Side-chain replacements in a nanobody against an AsnC/Lrp ligand binding domain protein

The target is the transcription regulator AsnC/Lrp ligand binding domain-containing protein from Halobacteriales, with the sequence: MAGTSDPDGSASRREGWPPGERIRELEREGRVDGYVPVLDYDALGMQTVLIRLCVEGDLEDVIAARPDRVTDAYETTGSYDAFLIARFDDLGELNGFLAGLSTDDRVTATTASVVLRTACEHEFARLLD

The starting binder, a nanobody numbered sequentially along its chain, is: QVQLQESGGGLVQAGGSLRLSCAASGSGFTLLYTGWYRQAPGKEREFVAGISSNGSTDYADSVKGRFTISRDNDTVYLQMNSLKPEDTAVYYCAALWQDRYDPGDLHQYWGQGTQVTVSS

Predicted starting complex, target first:
Amino acid sequence: MAGTSDPDGSASRREGWPPGERIRELEREGRVDGYVPVLDYDALGMQTVLIRLCVEGDLEDVIAARPDRVTDAYETTGSYDAFLIARFDDLGELNGFLAGLSTDDRVTATTASVVLRTACEHEFARLLD
Amino acid sequence: QVQLQESGGGLVQAGGSLRLSCAASGSGFTLLYTGWYRQAPGKEREFVAGISSNGSTDYADSVKGRFTISRDNDTVYLQMNSLKPEDTAVYYCAALWQDRYDPGDLHQYWGQGTQVTVSS
Repeated sequence: MAGTSDPDGSASRREGWPPGERIRELEREGRVDGYVPVLDYDALGMQTVLIRLCVEGDLEDVIAARPDRVTDAYETTGSYDAFLIARFDDLGELNGFLAGLSTDDRVTATTASVVLRTACEHEFARLLD
Repeated sequence: QVQLQESGGGLVQAGGSLRLSCAASGSGFTLLYTGWYRQAPGKEREFVAGISSNGSTDYADSVKGRFTISRDNDTVYLQMNSLKPEDTAVYYCAALWQDRYDPGDLHQYWGQGTQVTVSS
């Protein structure tokens, strides 16, 4: 009669364990940096935009000079220096944000892509083995 | 390629009116939003008014009731009435364009700017 329970008290069974128990284990190990809500941005009426920048100077200073619309920012390899994920209520906010970037002397190139559909986001369970 | 051409700036006495135009030209793109911004000497560029492709408008508090933004095809107008000396600035249009063949690909383009000077 296989798989009905964990009767012998052996090492934790990774297969079939609920994700919540694995997360608590990671917490005890100091491997969880915190918690954030996973938001339904479409239901909030927000548009997700991916922005690439070339920056001369500190990326954090460039972001700090702007309205709080950037949820993620990374310095990257490749043709651009940075990659941002930002959320906007409407096109006017997006245009104003891009306008601010284009007038910032530290920003030498900018490109933006509108997210048409989110296939997956914050799918952390795939990482917990 | 998209180009924006501003016109209509000039010198006017306080209480007067001016009409600015932002004409867009180009193929392969759809105009989504046009905003007017202004920059006075020694100050940061600030939002004035904007209009989206669906006709929705927005205004800075300092110009509400005096300025009207409108669109006719790919030309956006800013009617400026009851002008005050503090409205003196270079006025820029900046437009957000969607690539017709890659609709996730957005581009912002600026005009060259047009000077508005309001004398007391």

All structures and effects on binding described here are computed, and none has been tested by experiment.

The binder bearing W97F is predicted to outperform the starting design, and becomes the parent for the next variant. Neither side chain at this CDR3 position makes a lasting contact with the target, so the contacts do not explain the gain.

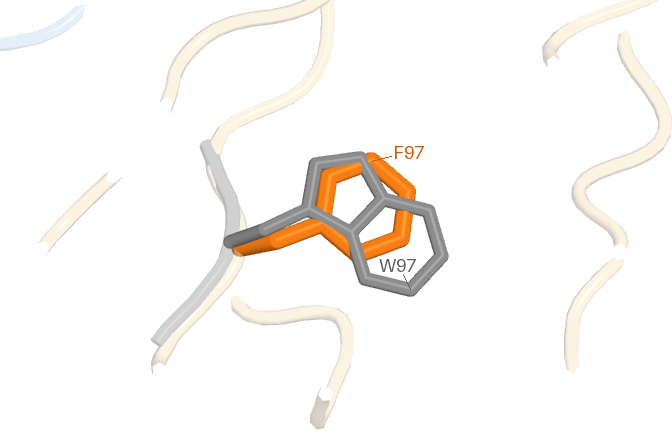
W97F, with the old side chain gray and the new one orange; target residues, blue in close-ups, are too distant to be drawn here. Only one of the repeated predictions is pictured each time, with dashes for its possible hydrogen bonds; some don't hold up in repeat predictions, and the text doesn't count them.

Carrying A94E and G104F in CDR3, the binder forms a far weaker predicted interaction than the parent. In the parent, the backbones of these residues hydrogen-bond to target N95 and V114, respectively, whereas the variant has no reliable bound model. The added charge or bulk may be to blame, but the replacements cannot be judged separately.

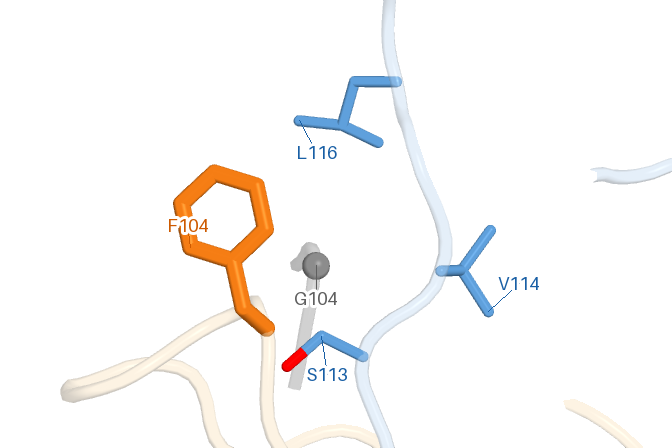
G104F beside target S113, V114 and L116.

Introducing L96Y into CDR3 greatly lowers the predicted affinity. The leucine rests against target L91, L94 and N95, and with tyrosine the binder cannot be placed with confidence. This largely nonpolar helical patch may lack room for a ring tipped with a hydroxyl.

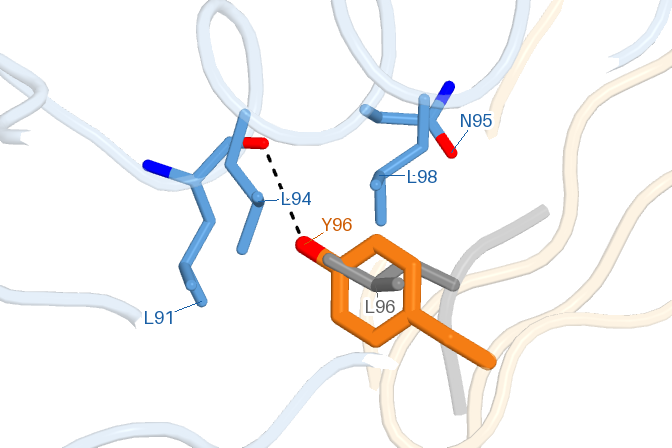
L96Y beside target L91, L94, N95 and L98.

The binder bearing L96K is expected to fall far short of the parent. Again no dependable complex emerges. Lysine would bring a charge against target L91 and L94, and together with the tyrosine result this suggests a need for a compact hydrophobic side chain.

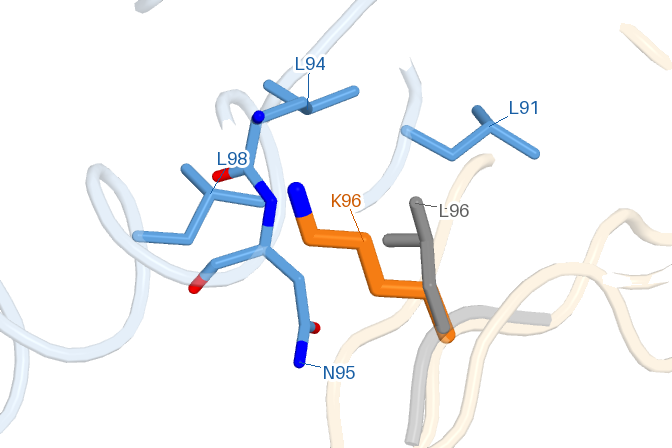
L96K, laid onto the parent's pose, with target L91, L94, N95 and L98.

Carrying Q108F in CDR3, the binder forms a stronger modelled interaction than the parent, and takes its place. Glutamine hydrogen-bonds to target N95 and touches L98; phenylalanine gives up that bonding and lies across N95, L98 and A99. Binder W110 also gains contact with target T103. Covering this helical surface with a nonpolar ring appears to be worth more than the lost polar interactions.

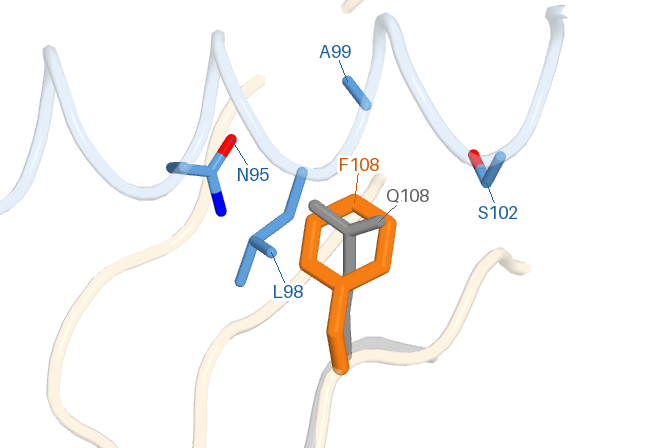
Q108F beside target N95, L98, A99 and S102.

Introducing F108E sharply lowers the computed affinity. The ring's packing against target N95, L98 and A99 gives way to an uncertain binding mode, plausibly because burying a carboxylate against leucine and alanine is costly.

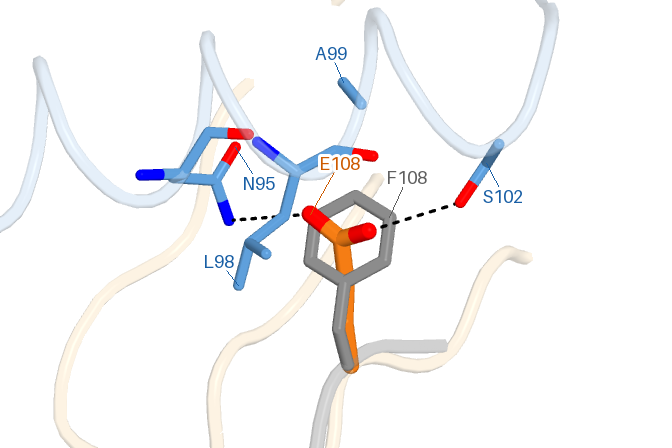
F108E beside target N95, L98, A99 and S102.

The binder bearing P103L and F108M, both in CDR3, is predicted to underperform the parent. Methionine reaches the same target residues as phenylalanine, but leucine loses the proline's glancing contact with target V114 and L116. Binder D105 gains a hydrogen bond to target S113, while binder G104 loses its backbone bond to target V114 and binder L32 parts from target L91. Removing the rigid proline may rearrange the loop, although the methionine could also contribute to the loss.

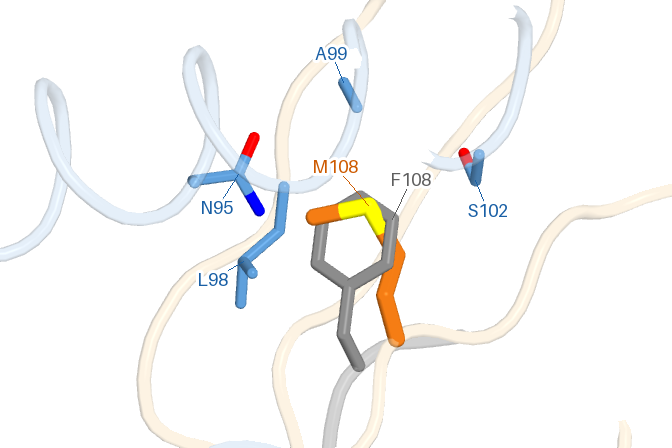
F108M beside target N95, L98, A99 and S102.

Carrying F108Y, the binder is expected to interact far more weakly than the parent. Tyrosine keeps the packing against target N95, L98 and A99 and adds hydrogen bonding to N95, so the contacts do not account for the drop. One possibility is that the new bonding fails to repay the cost of stripping water from the hydroxyl.

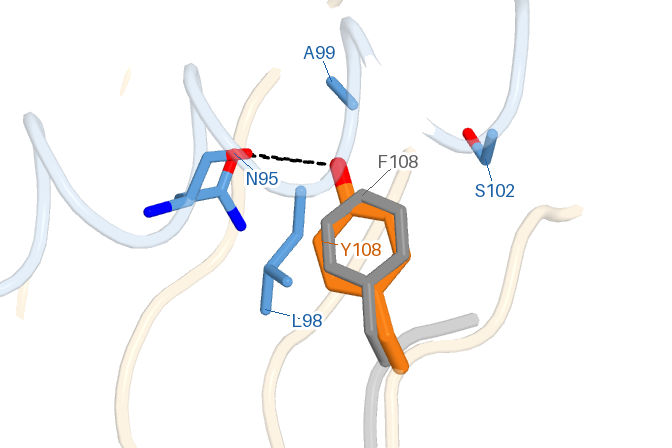
F108Y beside target N95, L98, A99 and S102.

Introducing Y33L into CDR1 greatly reduces the predicted affinity. The tyrosine covers target L91, G92 and N95, whereas the variant finds no convincing placement. Glycine leaves a flat spot on a helix, which a broad ring probably covers better than a shorter, branched side chain.

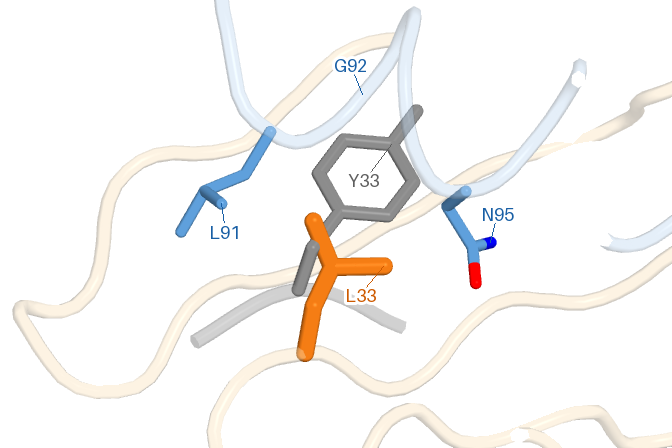
Y33L beside target L91, G92 and N95.

The binder bearing A94N and G104A is predicted to outperform the parent, and both replacements are carried forward. Asparagine hydrogen-bonds to target N95, which the original alanine bonds to through its backbone, while binder Y37 loses its own bond to N95. The new A104 preserves the backbone pairing with target V114 and adds packing against target L116. A neutral polar partner for N95 and a methyl group beside L116 are both plausible benefits, but neither is tested alone.

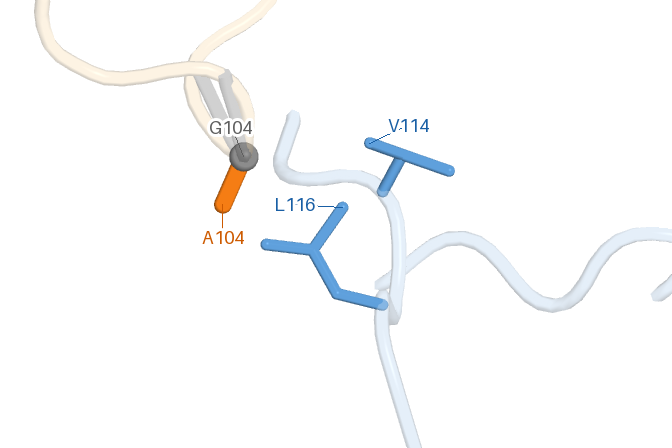
G104A beside target V114 and L116.

Carrying N94L and F108L, the binder forms a much weaker modelled interaction than the new parent. Leucine at binder position 94 touches target N95 and A99 but loses the hydrogen bond to N95, although binder Y37 regains one. Leucine at 108 retains target L98 and no longer reaches A99. The missing polar partner, the smaller footprint at 108, or both may be responsible.

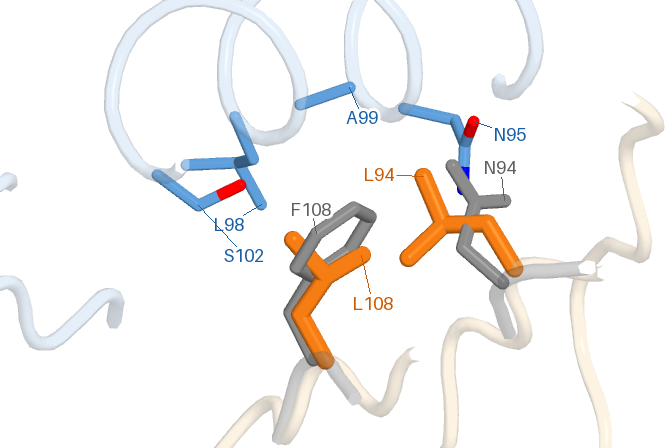
F108L and N94L beside target N95, L98, A99 and S102.

Introducing L106R and F108W into CDR3 lowers the expected affinity steeply. In the parent, L106 pairs its backbone with target A112 and packs against A112 and V114, while binder F108 covers target L98 and A99. The variant yields no trustworthy complex, perhaps because arginine brings charge to a nonpolar strand surface or because tryptophan is too large.

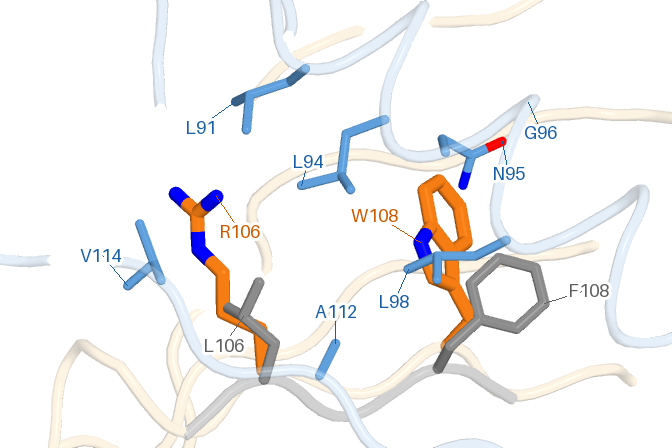
F108W and L106R, laid onto the parent's pose, with target L91, L94, N95, G96, L98, A112 and V114.

The binder bearing A104H and F108H is predicted to underperform the parent. H104 keeps the backbone bond to target V114 and the contact with L116, and H108 still covers target L98 and A99 while adding a hydrogen bond to N95. No lost contact explains the decline. A more polar ring at 108 may be unfavorable, as the tyrosine variant suggests, but an effect of H104 cannot be excluded.

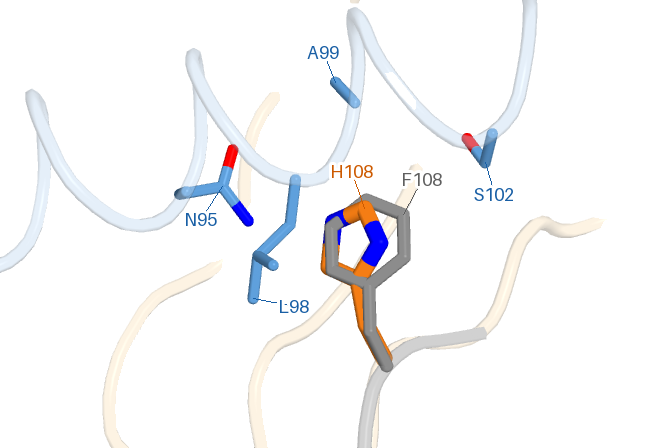
F108H beside target N95, L98, A99 and S102.

Carrying D105E in CDR3, the binder forms a computed interaction that roughly matches that of the parent, which is retained. Either acidic residue only grazes target A112, so the extra length probably matters little. The bond from binder Y37 to target N95 returns without evident benefit.

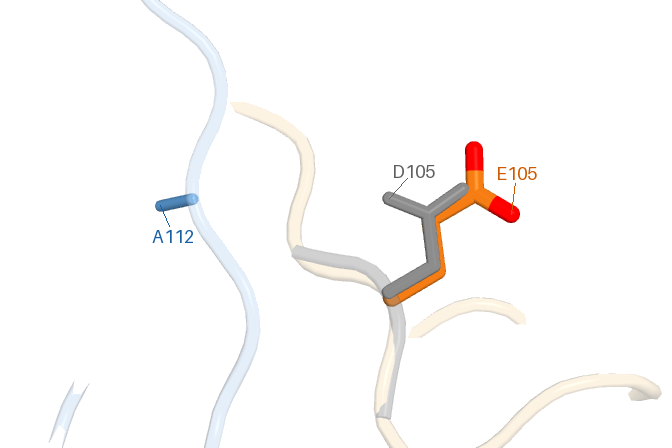
D105E beside target A112.

Introducing N94Y and L106F greatly lowers the predicted affinity. The parent uses these positions to hydrogen-bond with target N95 and to lie along target A112 and V114, while the variant's bound arrangement is uncertain. Either ring, or both, may crowd a site suited to a smaller residue.

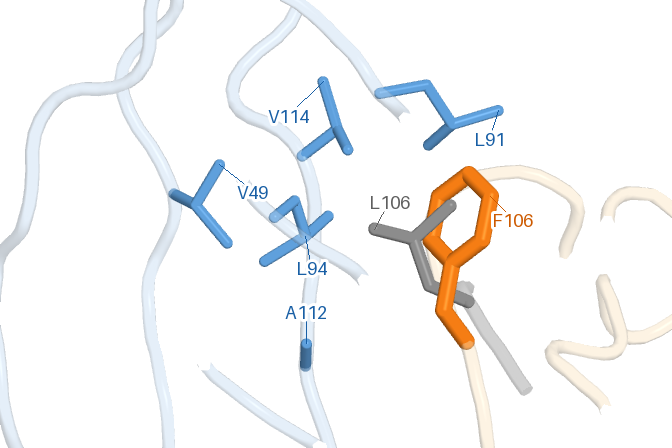
L106F beside target V49, L91, L94, A112 and V114.

The best design combines A94N, W97F, G104A and Q108F, and is predicted to bind far better than the starting nanobody, with a confidently modelled interface. Its sequence is: QVQLQESGGGLVQAGGSLRLSCAASGSGFTLLYTGWYRQAPGKEREFVAGISSNGSTDYADSVKGRFTISRDNDTVYLQMNSLKPEDTAVYYCNALFQDRYDPADLHFYWGQGTQVTVSS

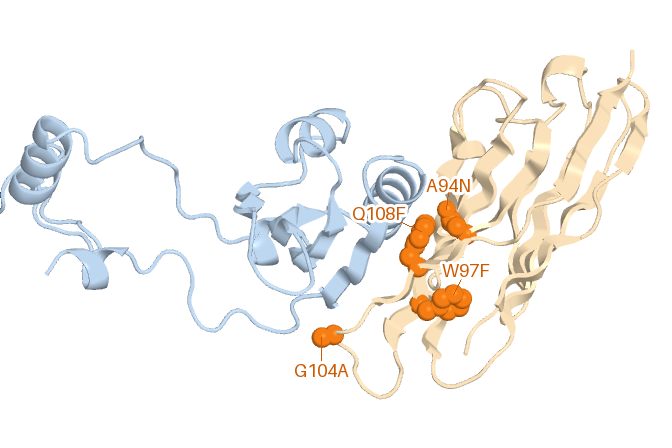
The final complex, with the target pale blue, the binder pale orange and the side chains that differ from the start as orange spheres.

The predictions favor a binder that covers the target helix from L91 to T103 and pairs its CDR3 backbone with the target strand at A112 and V114. Against the helix, they favor an aromatic residue at binder position 33, a compact hydrophobic leucine at 96 and the nonpolar ring of phenylalanine at 108. Along the strand, the preferred design has leucine at 106 and a small alanine at 104, the latter favored jointly with an asparagine at 94 that bonds to target N95. Binder L32, Y37, R45 and W110 complete the interface but are not varied. Phenylalanine at 97 helps without steady contact, and position 105 accepts either acidic residue.

The predictions disfavor lysine or tyrosine at 96, glutamate or tyrosine at 108, and leucine at 33. Larger residues at 94, 104 and 106 and the loss of binder P103 also fare poorly, though only paired replacements test them. On this surface, well-fitted nonpolar packing appears to be a better guide than added hydrogen bonds.